Mutating a minibinder against a DUF190 domain-containing protein

The target is a DUF190 domain-containing protein from Bacteroidota.

Target sequence: MKELITVRIYFENGQKIQNQSFWKKMYASDFSTELLKKAKAFGLQQVLHLNVSKGYFKNQSIIWGTSEMRHLKHPHLIEIMDTPFKIHQFLEEQKALLQEITTVIVKNEILIK

Starting minibinder sequence: SMKSVTVKMPDGKFITLDLKAENVDVRPRSDTTATIYFQLGDDYYALYVDIKDGKATKMKLKQLN

This is the structural model for those sequences.
């Protein structure tokens, strides 16, 4: 059985994405849609977009979720699970899209089959 | 261990490279370029290859982790 790892990609509703010359700013819906399409085409095992109900990133006030769901600082998370070999390839393939975006690789311990 | 990796380019030509690698995934990009992903131990690499006249003329190695 191959070990699965997790990548967590943290971004804000109004995240600025520095891509090629064509796009300067991308809202979370456009970013998550693009990444999901690329991940599915790449054949990754599992990709989930989690819309955060409440929370905050470093140095920000708590986003309570109700009237603030469209707030530019509203947190989003995309979680990817696959083998380390596939994950590293995917992150390299998408490096332009992921430029300046917080990406964390998490090792998993699987305690239940 | 050393592994011979054969790349079939879109124009139907082949190029063979010797790599010390465990897992290998070859991605031809054009008639003259390919990306080779490989694993060596706990490390992951991308090898960017320029190809001319059936030979690798330029290689750039990047460690991914």
């Amino acid at each position: 059985m191959k070990e699965l790892i997790t990548v967590r990609i943290y971004f804000e509703n109004g995240q600025k994405i520095q891509n090629q010359s064509f796009w300067k700013k991308m809202y979370a819906s456009d970013f998550s849609t693009e990444l999901l399409k690329k991940a599915k085409a790449f054949g990754l095992q599992q990709v989930l977009h989690l819309n955060v109900s409440k929370g905050y990133f470093k140095n920000q006030s708590i986003i309570w979720g109700t009237s603030e769901m469209r707030h530019l600082k509203h947190p989003h998370l995309i979680e990817i699970m696959d083998t380390p070999f596939k994950i590293h390839q995917f992150l390299e393939e998408q490096k332009a899209l992921l430029q300046e975006i917080t990406t964390v690789i998490v090792k998993n311990e699987i305690l239940i089959k | 261990s050393m592994k011979s990796v054969t790349v079939k380019m879109p124009d139907g030509k082949f190029i063979t490279l010797d790599l010390k690698a465990e897992n290998v995934d070859v991605r031809p990009r054009s008639d003259t370029t390919a990306t080779i992903y490989f694993q060596l131990g706990d490390d992951y690499y991308a090898l960017y290859v320029d190809i001319k006249d059936g030979k690798a003329t330029k290689m750039k190695l990047k460690q991914l982790n």

All structures and mutation effects here are computed predictions, not measurements.

The first design is V24F+R27L+N65H, and predicted affinity for the target falls sharply. Binder R27 originally rests against target F42, while binder V24 and N65 only graze the target. Leucine keeps some of arginine's hydrocarbon character but lacks its reach and charge. The variant has no reliable placement, so its new contacts are unknown and the starting design remains the running best.

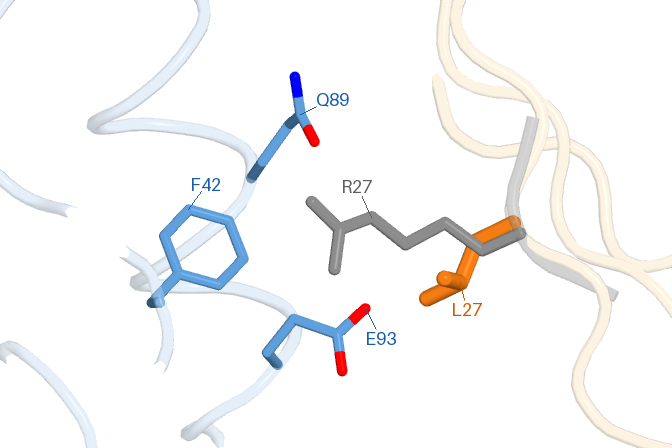
R27L is overlaid on the earlier pose near target F42, Q89 and E93, with the old side chain gray, the new one orange and target residues blue. Throughout, dashed lines are the polar contacts of just the one model drawn; a bond that most other predictions lack is treated as absent in the text.

All told, the N23D+R29E+K62L+L64F variant is predicted to bind much more weakly. In the running best, binder R29 and K62 form salt bridges with target E93 and E92, respectively. No dependable complex emerges, plausibly because the mutations remove positive charge and add negative charge opposite an acidic patch.

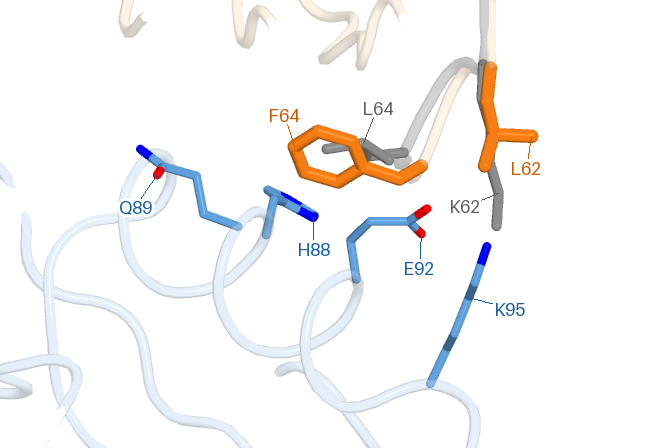
L64F and K62L are overlaid near target H88, Q89, E92 and K95.

Relative to the running best, D25E+R27E+N65V greatly weakens the modelled association. Binder D25, on strand 3, lies against target F85 and Q89. Lengthening it and making nearby R27 acidic could crowd that surface and repel target E93, though the variant's position is too uncertain to tell.

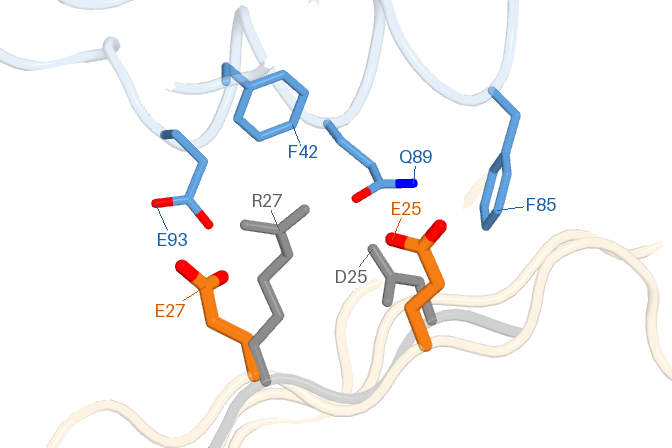
R27E and D25E are overlaid near target F42, F85, Q89 and E93.

Next comes N23D+Y44H+L64F+N65P, whose computed affinity is far lower. Binder Y44, on strand 5, covers target P84, F85 and H88, and binder L64 meets target H88 and E92. The new contacts are unresolved, but histidine offers less nonpolar surface, and proline may constrain the loop carrying position 64.

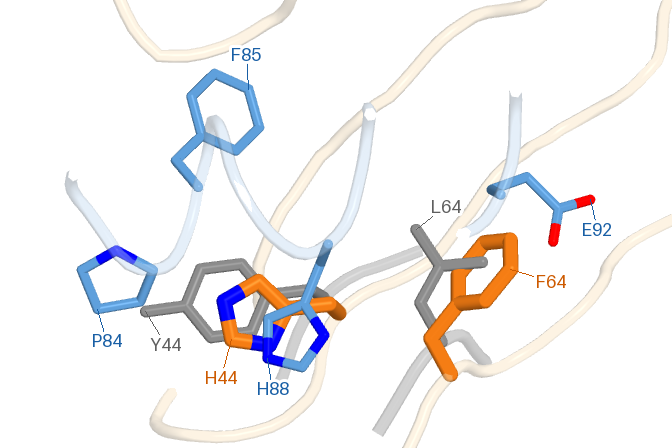
Y44H and L64F are overlaid near target P84, F85, H88 and E92.

Overall, R27L+Y37D+L64A is expected to bind far more weakly. Binder Y37, on strand 4, sits centrally against target F85, Q89, E92 and E93, hydrogen bonding to the last. The variant finds no convincing pose. Aspartate would put a short acid beside those glutamates, while alanine would remove most of the side chain at 64.

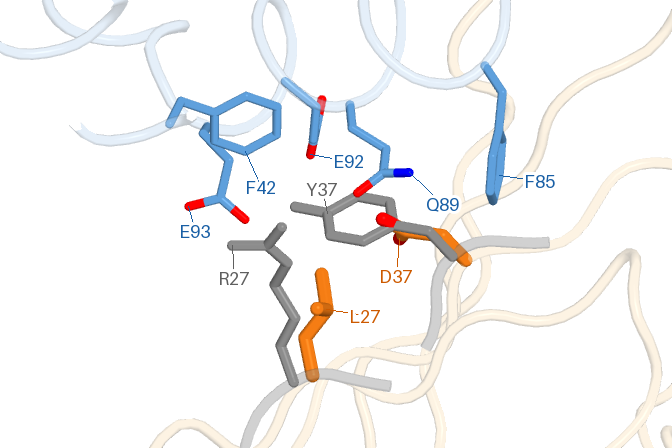
Y37D and R27L are overlaid near target F42, F85, Q89, E92 and E93.

Against the running best, R27H+Y37F+Y48F+L64F weakens the predicted association severely. The tyrosine swaps keep the rings but delete the hydroxyls, and binder Y37 and Y48 had hydrogen bonded to target E93 and E92. With positions 27 and 64 changing too, and no trustworthy structure, neither bond can be called essential.

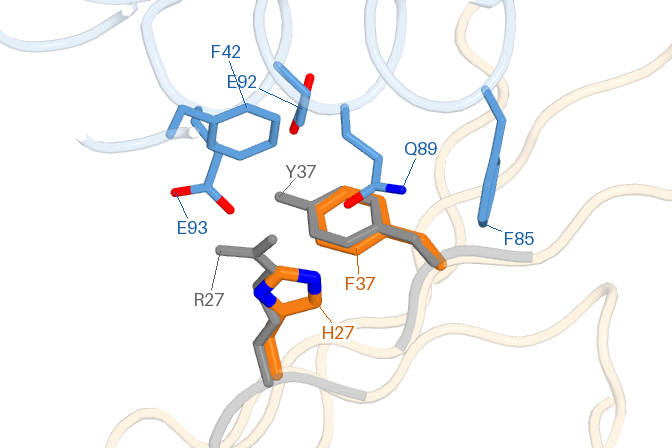
Y37F and R27H are overlaid near target F42, F85, Q89, E92 and E93.

With R27E+F38D+Y48N+L64E, modelled affinity drops steeply. Binder L64, which lies against target H88 and E92, becomes an acid, and the shorter asparagine at 48 may no longer reach that glutamate. Binder F38 hardly meets the target, so a charge there might instead disturb the fold. The binder's placement is too doubtful to test these ideas.

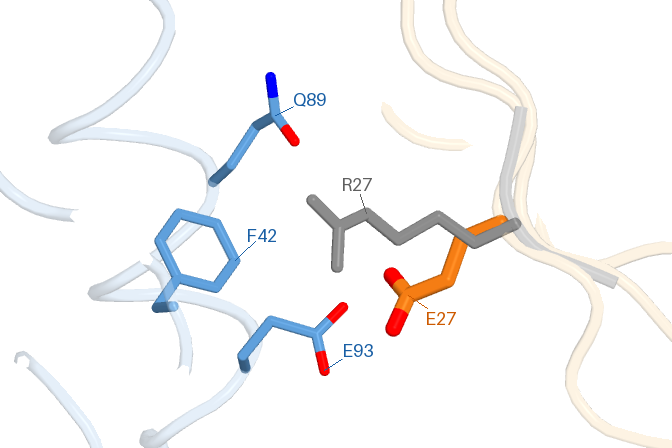
R27E is overlaid near target F42, Q89 and E93.

Taken together, V24F+R27V+F38R+Y44L is predicted to bind much more weakly. The binder gives up its aromatic ring over target P84, F85 and H88, and shortens the side chain reaching target F42. No clear binding mode remains; lost packing and a new charge on strand 4 are both possible causes.

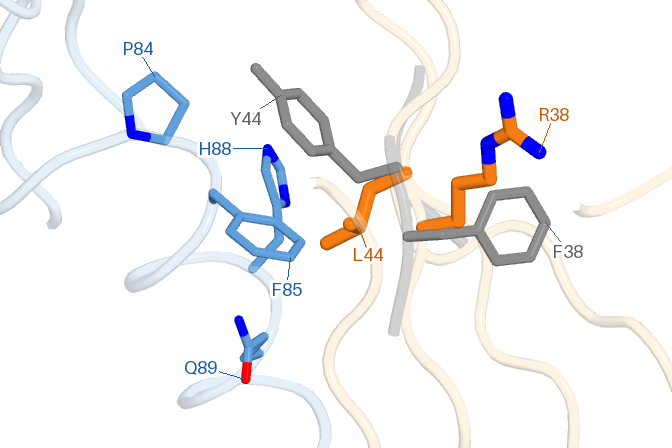
Y44L and F38R are overlaid near target P84, F85, H88 and Q89.

Compared with the running best, N23I+Y44H+Y48K greatly loosens the computed association. Binder N23 and Y44 both touch target F85 beforehand. Lysine at 48 could in principle replace tyrosine's hydrogen bond to target E92 with a salt bridge, but there is no credible pose to support that.

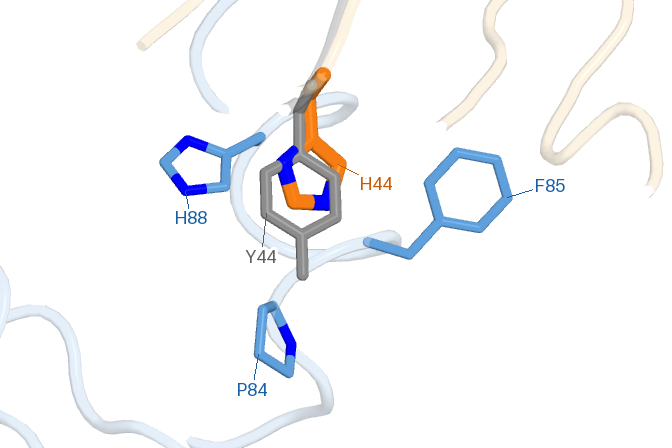
Y44H is overlaid near target P84, F85 and H88.

The next design is R27E+Y37T+F38L, and predicted affinity is much worse. Threonine is probably too small to cover what binder Y37 covers along the target helix, and glutamate at 27 again brings negative charge toward target E93. Where the new side chains settle is uncertain.

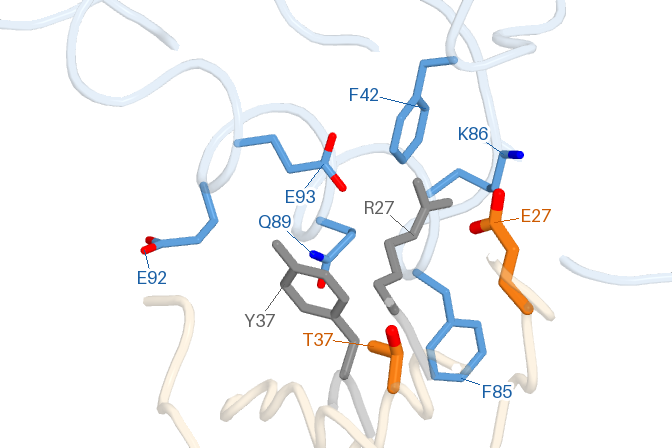
Y37T and R27E are shown with target F42, F85, K86, Q89, E92 and E93.

All told, N23M+D25I+R27Y is expected to bind far less strongly. Polar binder residues lying against target F85, Q89 and F42 all become more hydrophobic, yet no well-defined complex forms. Simply making this stretch greasier does not appear to suit the site.

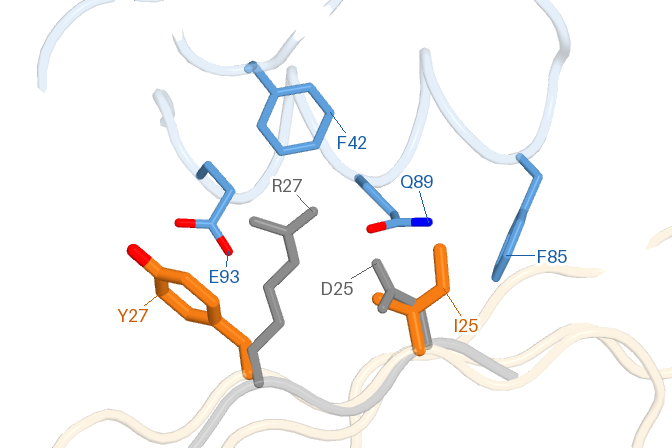
D25I and R27Y are overlaid near target F42, F85, Q89 and E93.

Relative to the running best, I15K+Y37F+F38I+L64I strengthens the predicted association. Binder F37 gives up the hydrogen bond to target E93 but stays against F85, Q89 and E92. Binder I64 keeps leucine's contacts and adds a backbone hydrogen bond to target H88, while binder K15 and I38 have little or no contact.

Elsewhere, binder D25 gains a hydrogen bond to target Q89, binder Y48 settles against target E92, and binder Q39 takes over from N23 and D25 on target F85. This suggests a better-seated sheet, although no mutation is isolated and Y37F also appeared in an earlier losing design. All four mutations carry forward.

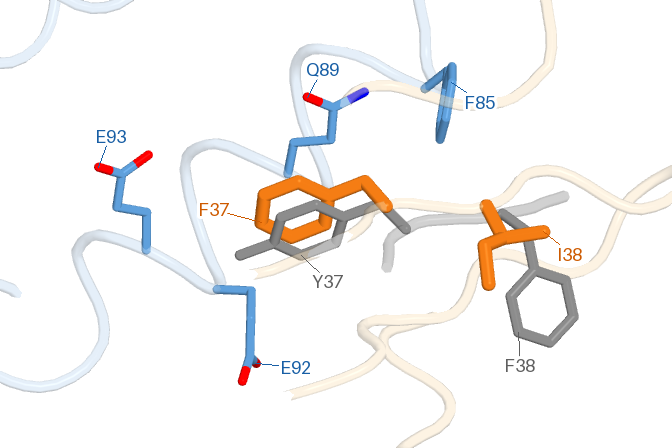
Y37F and F38I are shown with target F85, Q89, E92 and E93.

For R29Q+Y48K+I64M, computed affinity worsens greatly. Binder Q29 cannot keep the salt bridge to target E93, although binder R27 picks one up. Despite its complementary charge, binder K48 makes no lasting contact where tyrosine held target E92. Binder M64 still lies against target H88 and E92 but loses the backbone hydrogen bond. A looser hold on that part of the helix may explain the drop, and the design is set aside.

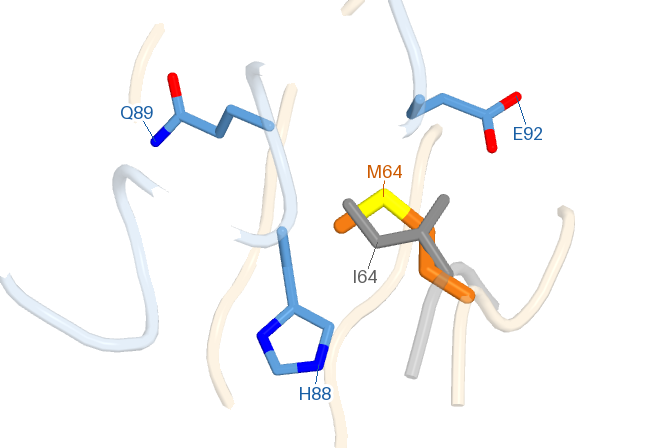
I64M is shown with target H88, Q89 and E92.

Overall, V24I+R29K+Q39K is predicted to bind more strongly, and it becomes the running best. The contacts do not explain why. Binder I24 has no steady contact, K29 only brushes target E93 where arginine formed a salt bridge, and binder K39 lies against target F85 as glutamine did. The bridge from position 29 is apparently dispensable here.

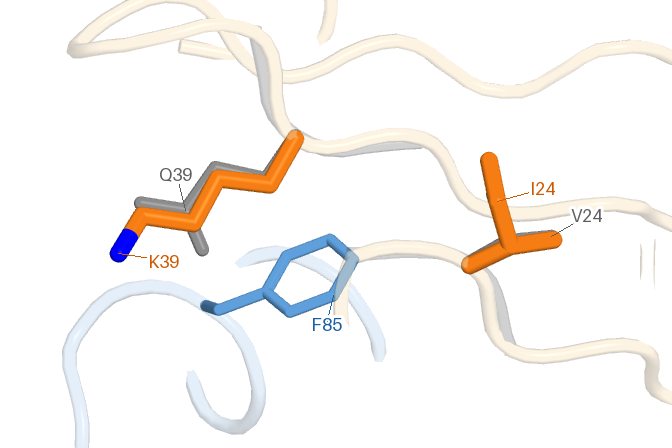
Q39K and V24I are shown with target F85.

Against the running best, N23R+F37Y+K39I+Y44A sharply weakens the modelled association. Binder F37, K39 and Y44 all gather around target F85, and alanine removes the ring that also covers target P84 and H88. That loss is a reasonable suspect, but the variant cannot be placed reliably, and none of its mutations is kept.

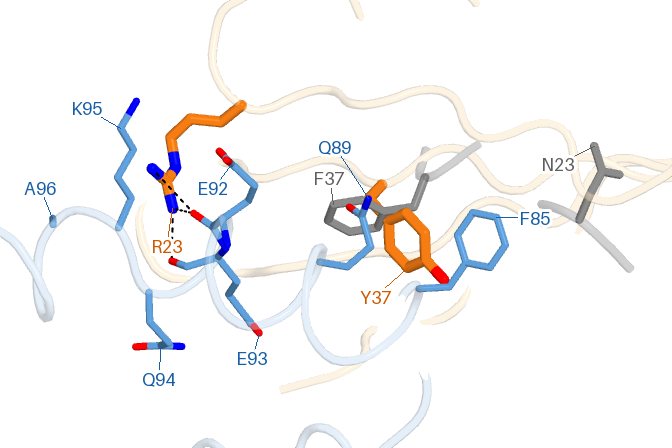
F37Y and N23R are shown with target F85, Q89 and E92 through A96.

Next is D25N+K39Q+Y44F, and predicted affinity improves. Binder F44 covers target P84, F85 and H88 as tyrosine did, suggesting that the hydroxyl is unnecessary, and the restored binder Q39 stays on target F85. Binder N25 keeps the hydrogen bond to target Q89, losing a salt bridge that aspartate had by now formed with target K86.

Meanwhile, binder R27 trades a hydrogen bond to the backbone of target F42 for a salt bridge with target E93, and is no longer close to the like-charged target K86. That better charge pairing may contribute. The three mutations carry forward together.

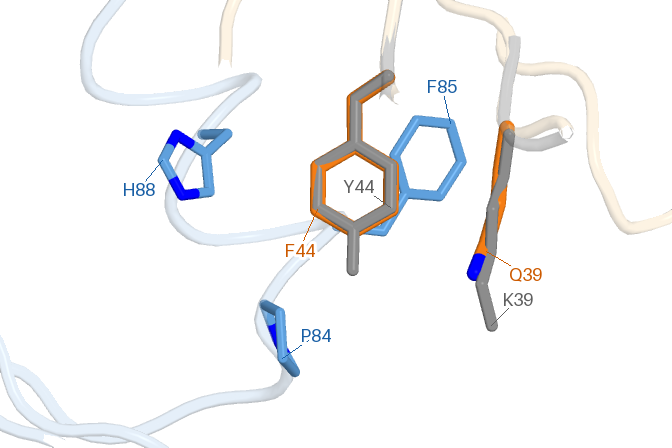
Y44F and K39Q are shown with target P84, F85 and H88.

Taken together, E22D+F37R+Q39V+F44N is expected to bind much more weakly. Binder E22 has no regular target contact, but binder F37 and F44 both press on target F85. Replacing these rings with charged and polar side chains probably dismantles the nonpolar center of the interface, and no dependable pose remains.

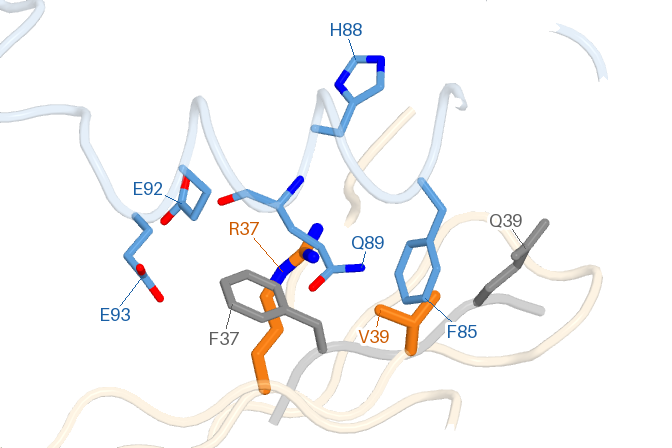
F37R and Q39V are overlaid near target F85, H88, Q89, E92 and E93.

Relative to the running best, R27W+F37Y+F44Y+N65Q greatly weakens the predicted association. Binder Y37 regains its hydrogen bond to target E93, binder Q65 adds one to target H88, and binder Y44 keeps the same partners. However, binder W27 retains target F42 without the E93 salt bridge, and binder I64 loses its backbone hydrogen bond to target H88. The new bonds seemingly do not repay those losses or the cost of stripping water from extra hydroxyls.

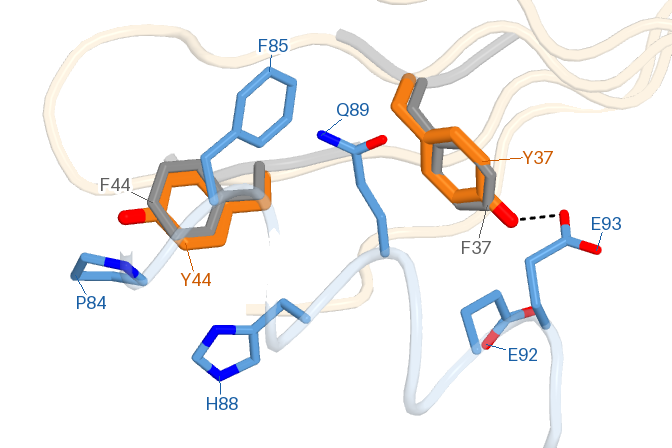
F37Y and F44Y are shown with target P84, F85, H88, Q89, E92 and E93.

The overall best is the design produced by D25N+K39Q+Y44F, which differs from the start by I15K+V24I+D25N+R29K+Y37F+F38I+Y44F+L64I. Its interface is confidently modelled, and its predicted binding is far stronger than the starting design's.

Final sequence: SMKSVTVKMPDGKFKTLDLKAENINVRPKSDTTATIFIQLGDDFYALYVDIKDGKATKMKLKQIN

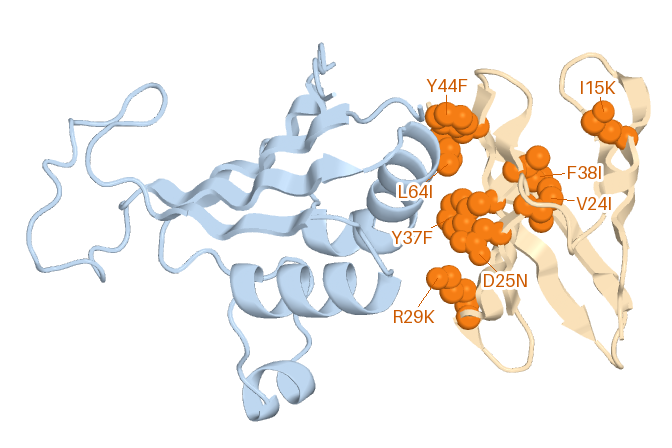
The whole final complex shows the target in pale blue, the binder in pale orange and side chains that differ from the start as orange spheres.

For this target, the predictions favor a sheet that lays aromatic rings against the helix running from target P84 to E93. Phenylalanine at binder 37 covers target F85, Q89 and E92, and another at binder 44 covers target P84, F85 and H88. Binder Q39 adds packing on target F85. A branched aliphatic residue at binder 64, isoleucine in the best design, meets target H88 and E92 and hydrogen bonds through its backbone to the histidine, which binder N65 also touches.

Around that center, the predictions favor well-placed polar partners: binder N25 for target Q89, binder Y48 and K62 for target E92, and binder R27 for both target F42 and E93. They disfavor added acids facing those glutamates, small or strongly polar replacements at binder 37 and 44, and replacing binder R27 or Y48. An extra hydrogen bond or complementary charge does not guarantee a predicted gain. Because every design changes several residues, these preferences are inferences from combinations.